# Mutations in a minibinder against an Alcanivorax ATPase

A tyrosine, flanked on its helix by leucine and methionine and lying a turn from an acidic residue on either side, marked the site studied on the target, an AAA family ATPase from Alcanivorax. All structures and binding outcomes described here were computed rather than measured.

The target sequence, possibly a single domain of the protein, was: MAELYAFAGLPGVGKTTLAIALAQRTGATYLRVDAVEQGLRNTCGLAIHAEGYELAAYMATDCLKQGLSVICDSCNTVAASRVGWQQAADAAGAACINIEVICSDAEEHRRRVVARTSSLPGLIVPTWSAVQAREYETWSVPVIRIDTAGRPAQACSEELFANLGV

The starting minibinder, of 82 residues, was: SLSSAEIAALSADELKEEIEKTQREFRRLRRKFRSGEIDPDDTEARKELISILKQLVSLIVAAIARGVLKPSLSLDAFIINQ

This is the structural model for those sequences.
Amino acid sequence: MAELYAFAGLPGVGKTTLAIALAQRTGATYLRVDAVEQGLRNTCGLAIHAEGYELAAYMATDCLKQGLSVICDSCNTVAASRVGWQQAADAAGAACINIEVICSDAEEHRRRVVARTSSLPGLIVPTWSAVQAREYETWSVPVIRIDTAGRPAQACSEELFANLGV
Amino acid sequence: SLSSAEIAALSADELKEEIEKTQREFRRLRRKFRSGEIDPDDTEARKELISILKQLVSLIVAAIARGVLKPSLSLDAFIINQ
Repeated sequence: MAELYAFAGLPGVGKTTLAIALAQRTGATYLRVDAVEQGLRNTCGLAIHAEGYELAAYMATDCLKQGLSVICDSCNTVAASRVGWQQAADAAGAACINIEVICSDAEEHRRRVVARTSSLPGLIVPTWSAVQAREYETWSVPVIRIDTAGRPAQACSEELFANLGV
Repeated sequence: SLSSAEIAALSADELKEEIEKTQREFRRLRRKFRSGEIDPDDTEARKELISILKQLVSLIVAAIARGVLKPSLSLDAFIINQ
């Protein structure tokens, strides 16, 4: 049965590295919401309202309906986006598995944010102060939590695979 | 726009042709946005853009599922940043 893996995490926590590792491990289709949003910004100009998440959710549901598992890589920090991923999975009759990635060492997290660059044309990476100010709602549904503080990426990915049984 | 059933009925070659056709439609509309010919706040133009992209998604996902195209780690970038 195809599954939706909904990643969540602030910029700089190591979320994308783990999402790509899961894609390589499982063969699931990788969907980066930042890329969808930036592509629409490059096309539409100033204002991207909900179109990026709308399109990304459509992509996820369509993948699932075709029997392709999908990994949804976004910050996913508020209930609205988390509900949106659940709804996308429900529309395909698929399970939605929530994966929260954190970095519990604030100085390590800061260093990662400051060092971060982007391969997406035109995407502006956030400052540390913007990351600290980012709204991040507590989880009200089951979530697998992976803490990357002080750990190599391989150890974090192996823990993730064990939790998912993959 | 083609339904799921119509897409499923396409041969591999027809599916590739429909993808290319839809990509050309997307690029034509994208050029109008980039040139300023279309107001970026034009609701109908934005809806048309999303509709074309949804059609492209349906075609590419079907192609991947059928083995006509190989999977991509950056499906979103493959579709939008073409």

The binder's third helix lay along the target helix bearing that tyrosine, Y58. Its second helix met target T43 and C44, and its fourth reached target T29, V36 and M59. Each variant was made from, and compared with, the best design so far, called the incumbent.

## I50D

For the I50D variant, predicted binding to the target deteriorated sharply. In the binder's third helix, I50 had rested against target L40 and E51, whereas aspartate found no stable partner. The salt bridge from binder K54 to target E54 also disappeared. A short, acidic side chain was probably ill suited to a spot between a leucine and a glutamate, and the starting design remained the incumbent.

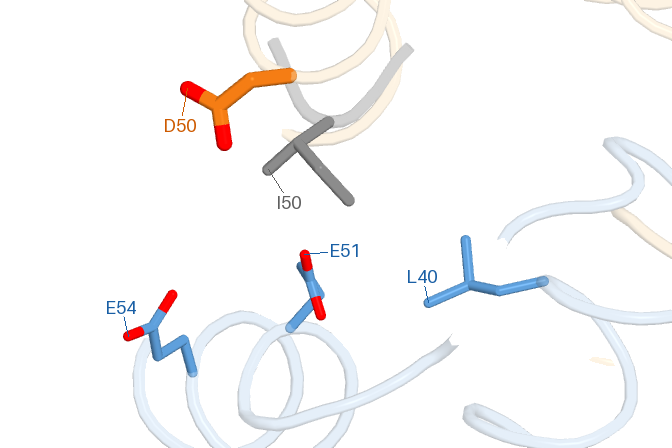
I50D is shown near target L40, E51 and E54, with the old side chain gray, the new one orange and target residues blue. Throughout, dashed lines are the polar contacts of just the one model drawn; the text goes by what most predictions agree on, which may be fewer bonds.

## I50K

I50K rendered the binder far less potent in the prediction and was discarded. Despite the nearby glutamates, lysine formed no lasting contact to replace those of isoleucine with target L40 and E51, and binder K54 again lost its salt bridge. The failure of both charges suggested that this position depended on nonpolar packing.

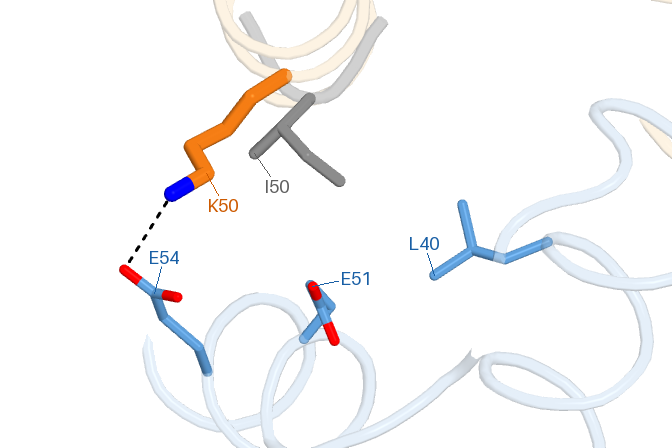
I50K is shown near target L40, E51 and E54.

## S74T and I80L

Predicted affinity for S74T with I80L was essentially unaltered. The binder's loop residue S74 had only grazed target Y30, and threonine made no persistent contact. In the fourth helix, I80 had leaned on target V36 and G39, while leucine merely brushed A35, G39 and T43. Neither original side chain appeared essential, and the incumbent stood.

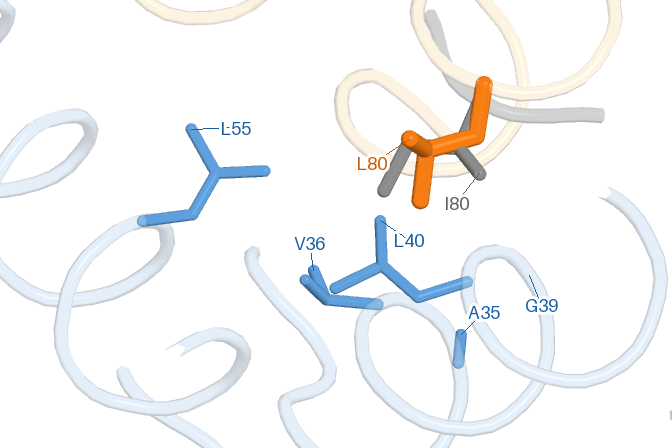
I80L is shown near target A35, V36, G39, L40 and L55.

## K54L

The modelled interaction between the target and the K54L variant suffered badly. From the third helix, binder K54 had lain against target Y58 and formed a salt bridge with E54. Leucine preserved only the tyrosine contact, and the hydrogen bond from binder S58 to target Y58 vanished, along with some neighboring packing. Lysine was retained, its advantage probably being a charged tip on a long aliphatic stem.

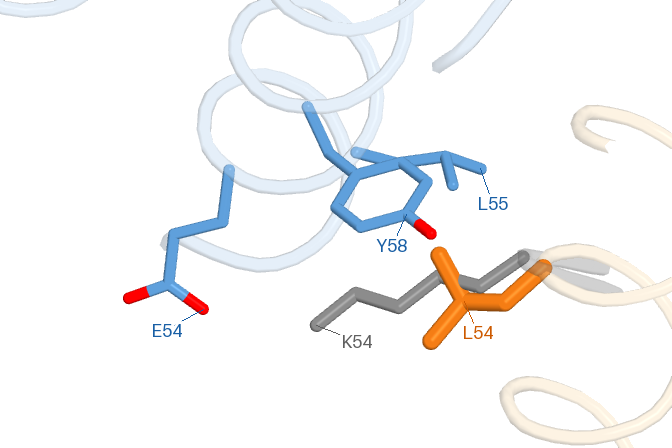
K54L is shown near target E54, L55 and Y58.

## F33W

According to the model, F33W probably did not alter affinity for the target. F33, in the binder's second helix, had touched target C44. Tryptophan kept that contact and reached target L46, while binder S58 gained a hydrogen bond to target D62. There seemed to be room for a larger ring, but the added contacts brought no evident benefit, and the mutation was not kept.

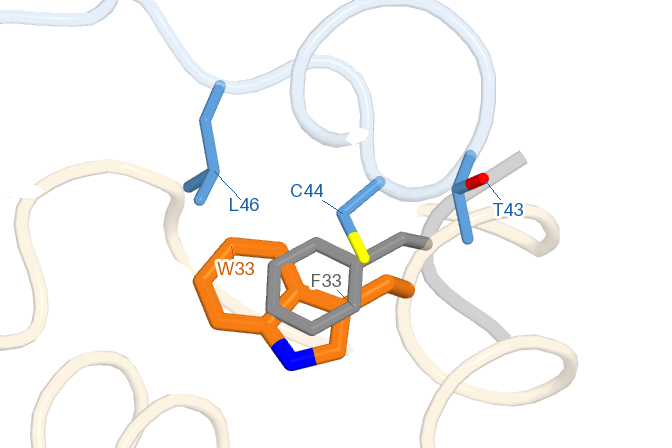
F33W is shown near target T43, C44 and L46.

## I50M and I79M

With I50M and I79M, the computed affinity stayed about where it was. Binder M50 gave up target L40 but extended across E51, E54 and L55. In the fourth helix, I79 had sat against target M59, whereas methionine only skimmed target T43, and neighboring binder residues also lost contacts. A gain at one position may have offset a loss at the other, although this variant could not separate them. The incumbent was unchanged.

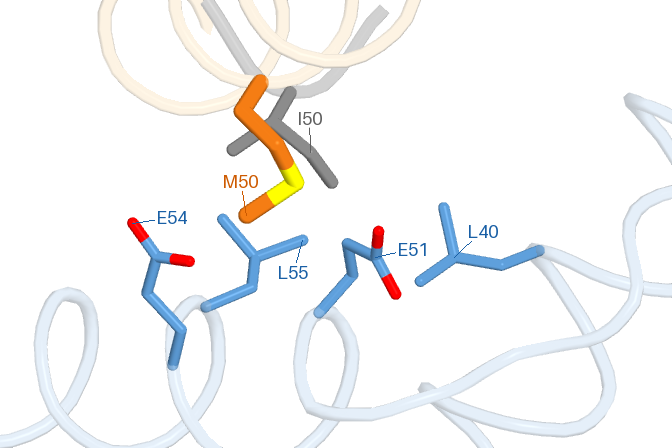
I50M is shown near target L40, E51, E54 and L55.

## I50H and S58H

For the variant combining I50H and S58H, predicted binding deteriorated. Binder H50 retained target E51 but not L40, and binder K54 lost its salt bridge. Two turns along the helix, H58 exchanged serine's hydrogen bond to target Y58 for bonds to D62 and Q66. The losses resembled those seen with other polar residues at binder position 50, but neither mutation could be blamed alone, and both were dropped.

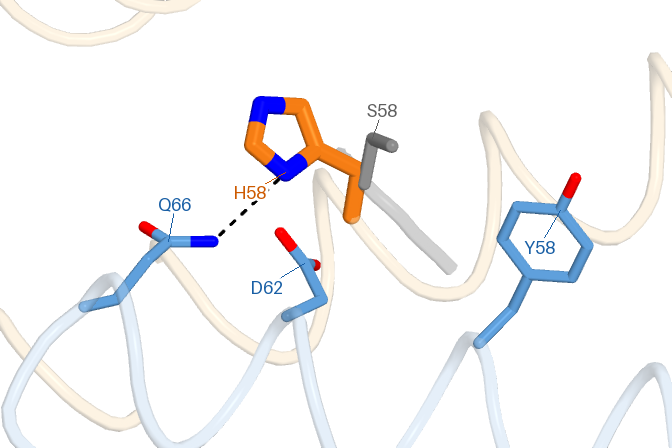
S58H is shown near target Y58, D62 and Q66.

## D76I and N81F

Together, D76I and N81F were predicted to render the binder more potent. Both lay in its fourth helix. D76 had contacted target L31 and V36 and hydrogen-bonded to the backbone of R32; isoleucine settled instead against target T29 and M59. N81 had scarcely reached target G39, whereas phenylalanine covered V36, G39 and L40.

Glycine leaves a hollow on a helix surface that a flat ring can occupy, and better nonpolar coverage plausibly outweighed the contacts lost by binder L75 and I80. The credit could not be divided between the mutations, and the double variant became the incumbent.

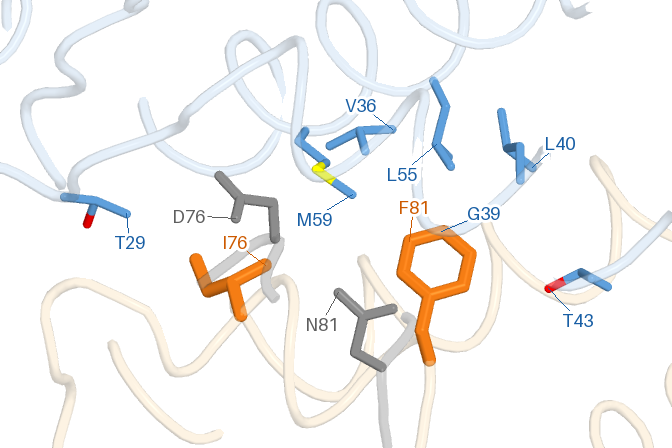
D76I and N81F are shown near target T29, V36, G39, L40, T43, L55 and M59.

## K54Y and F81D

Predicted affinity for K54Y with F81D was compromised relative to the new incumbent. Binder Y54 lay against target L55 and Y58 but could not reproduce lysine's salt bridge to E54. Binder D81 held none of phenylalanine's contacts with target V36, G39 and L40. The missing charge pair, the uncovered nonpolar patch or both could have been responsible, and the variant was set aside.

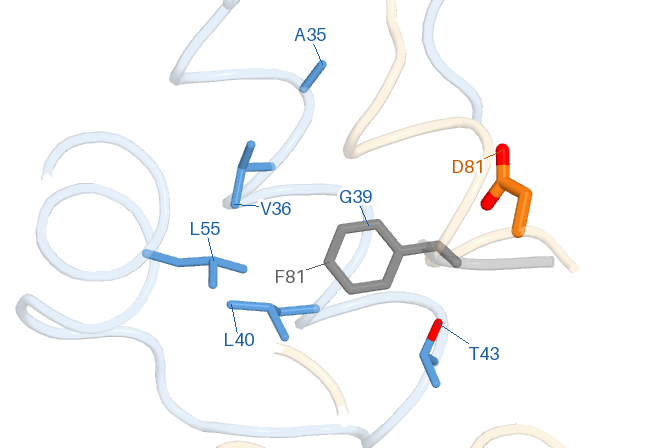
F81D is shown near target A35, V36, G39, L40, T43 and L55.

## I50M

The modelled interaction with the target benefited from I50M alone. In this incumbent, binder I50 touched only target E51, while methionine spanned E51, E54 and L55. Its longer, flexible chain probably followed the aliphatic portions of the glutamates to reach the leucine without burying a polar group. The earlier neutral result might have reflected either I79M or the different fourth helix. I50M was carried forward with D76I and N81F.

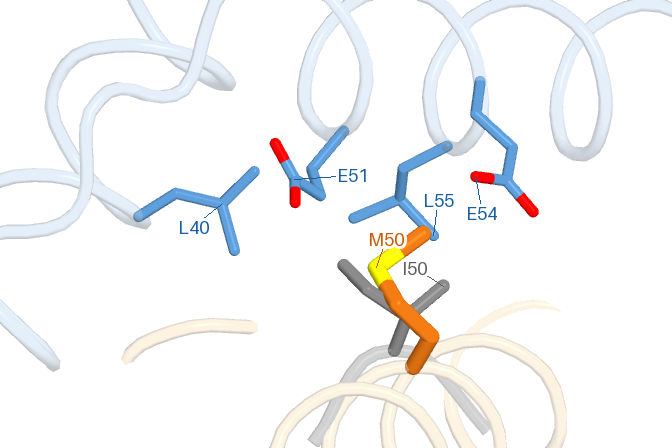
I50M is shown beside target L40, E51, E54 and L55.

## L73I

By the model's estimate, L73I probably left affinity unchanged. L73, in the loop before the binder's fourth helix, had rested on target Y30, and isoleucine added target I20. The third helix gained some packing, while binder A77 lost target A35. The two isomers appeared to serve about equally well, and leucine stayed.

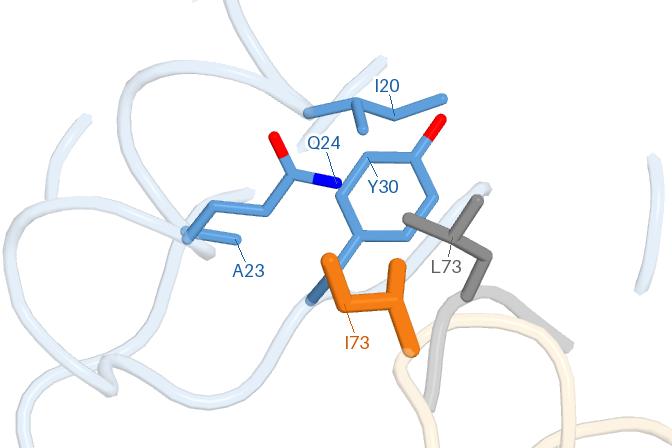
L73I is shown near target I20, A23, Q24 and Y30.

## L73I and I80L

With L73I and I80L, the expected affinity again held level. Binder I73 once more touched target I20 as well as Y30, while position 80 traded a glancing contact with target M59 for one with L55. Its marginal place in the interface probably explained why it tolerated the exchange. Neither mutation was adopted.

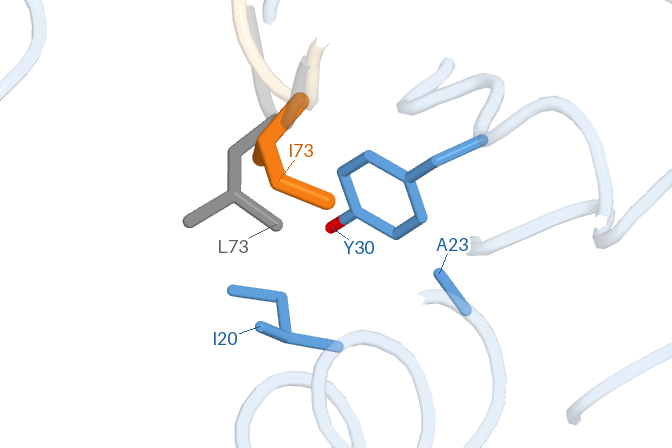
L73I is shown near target I20, A23 and Y30.

## L53V and L73M

For the variant bearing L53V and L73M, predicted binding deteriorated greatly, and the incumbent was retained. In the binder's third helix, valine still met target L55, as leucine had. Binder M73 kept target Y30, added a hydrogen bond between their backbones and reached target T29. These contacts did not explain the decline. Valine is shorter than leucine and less favorable in helices, which may have mattered, but its effect was not isolated.

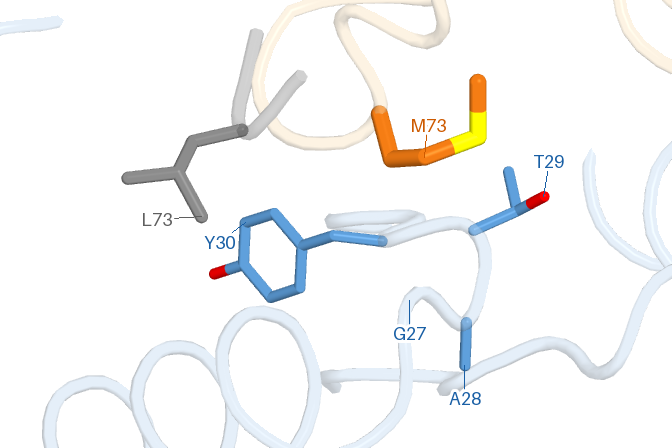
L73M is shown near target G27, A28, T29 and Y30, with the old binder superimposed on the new pose.

## V68I

V68I made the binder neither more nor less potent in the prediction. Neither valine nor isoleucine at this loop position engaged the target consistently, so the added carbon presumably had little to act upon. The mutation was not carried forward.

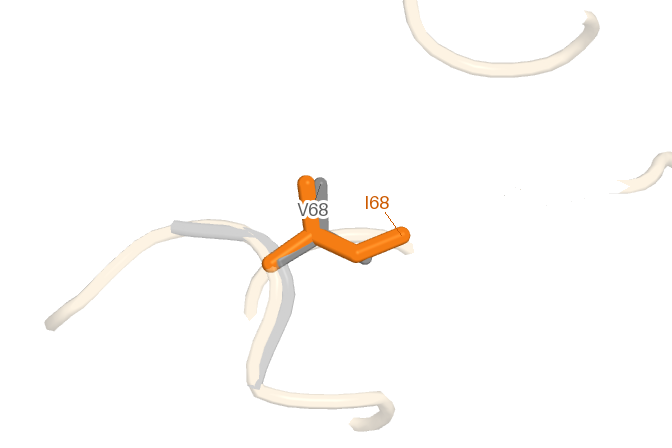
V68I is shown with no target residue close enough to be drawn.

## R46K

Computed affinity for R46K was reduced. R46, in the binder's third helix, had formed a salt bridge with target E51. Lysine preserved it and also touched target L46, although binder A77 lost target A35. The contacts offered no clear explanation, but arginine's broad guanidinium group may have paired with the carboxylate in a better geometry. Arginine was kept.

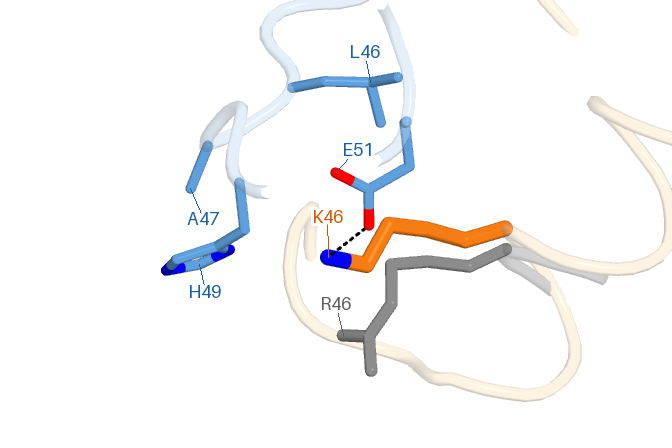
R46K is shown near target L46, A47, H49 and E51.

## A65P and F81N

The predicted interaction suffered severely when A65P was combined with F81N. Binder A65 had fitted against target Q66 and L68, whereas proline hardly met Q66. Returning binder position 81 to asparagine uncovered target V36, G39 and L40, leaving a faint contact with T43. Proline, lacking a backbone amide hydrogen, may have distorted the third helix, and losing the ring was another likely cost. Their shares were unresolved, and both were rejected.

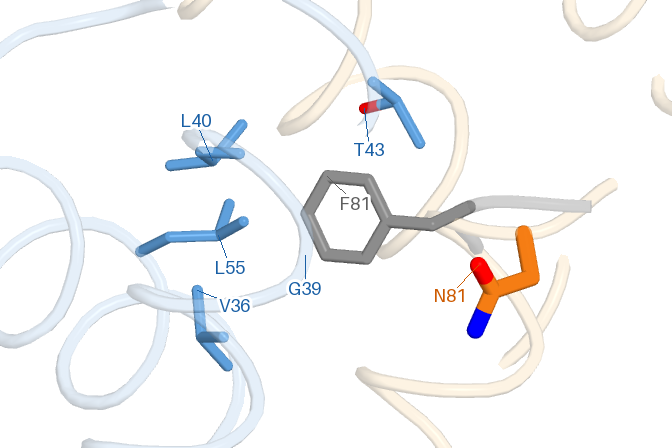
F81N is shown near target V36, G39, L40, T43 and L55.

## R46Y and V61R

According to the model, R46Y with V61R probably lowered affinity by a wide margin. In the incumbent, binder R46 paired with target E51, and binder V61 nestled among target D62, C63 and Q66. The variant could not be placed reliably on the target, so its contacts were unknown. Tyrosine removed a charge and arginine may have overfilled the valine's space, but both explanations remained conjecture. The incumbent stood.

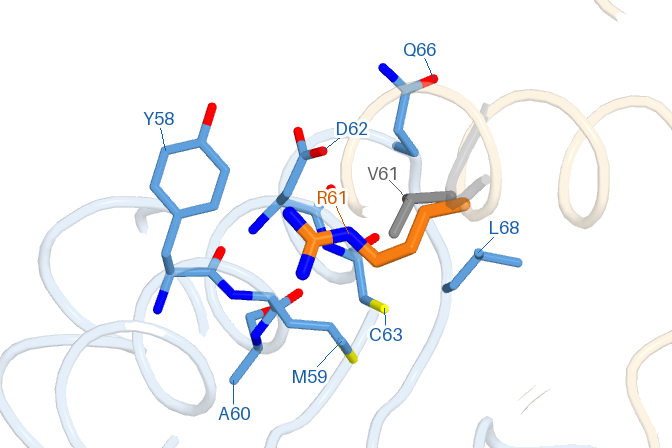
V61R is shown near target Y58, M59, D62, C63, Q66 and L68, with the variant superimposed on the earlier design's pose.

## The design carrying I50M, D76I and N81F

The best design overall combined I50M, D76I and N81F. It was predicted to bind far better than the starting design, and its interface was modelled with confidence.

Its sequence was: SLSSAEIAALSADELKEEIEKTQREFRRLRRKFRSGEIDPDDTEARKELMSILKQLVSLIVAAIARGVLKPSLSLIAFIIFQ

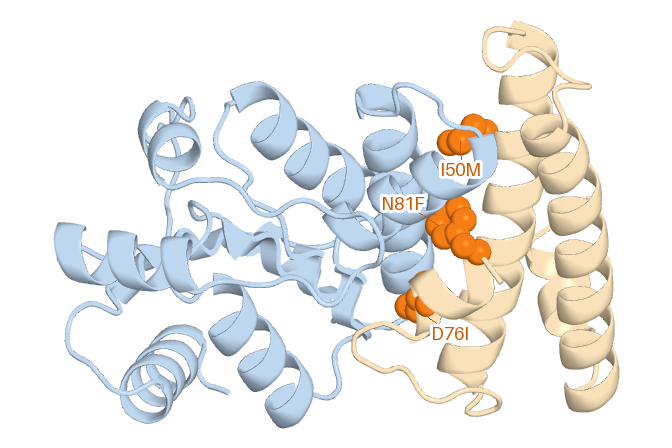
The final complex is shown with the target pale blue, the binder pale orange and the side chains that differ from the start as orange spheres.

## What the predictions favored

Along the binder's third helix, the predictions favored a nonpolar residue set between positive charges: arginine at 46 paired with target E51, methionine at 50 across target E51, E54 and L55, and lysine at 54 against target E54 and Y58. Binder L53, V57, V61 and A65 continued the packing from target L55 to L68, although none was tested alone. In the fourth helix, isoleucine at 76 and phenylalanine at 81 were jointly preferred to polar residues, the first meeting target T29 and M59 and the second covering target V36, G39 and L40.

The predictions disfavored a charge at binder position 50, leucine at 54 and even the conservative lysine at 46. Double variants that made position 81 polar also fared poorly, as did those containing I50H, L53V, V61R or A65P, though individual blame was uncertain. Similar side chains at binder positions 33, 68, 74 and 80, and isoleucine at 73, made little difference. Added contacts alone were therefore a poor guide: the favored design preserved the salt bridges to the target's glutamates while covering the nonpolar surface beside them.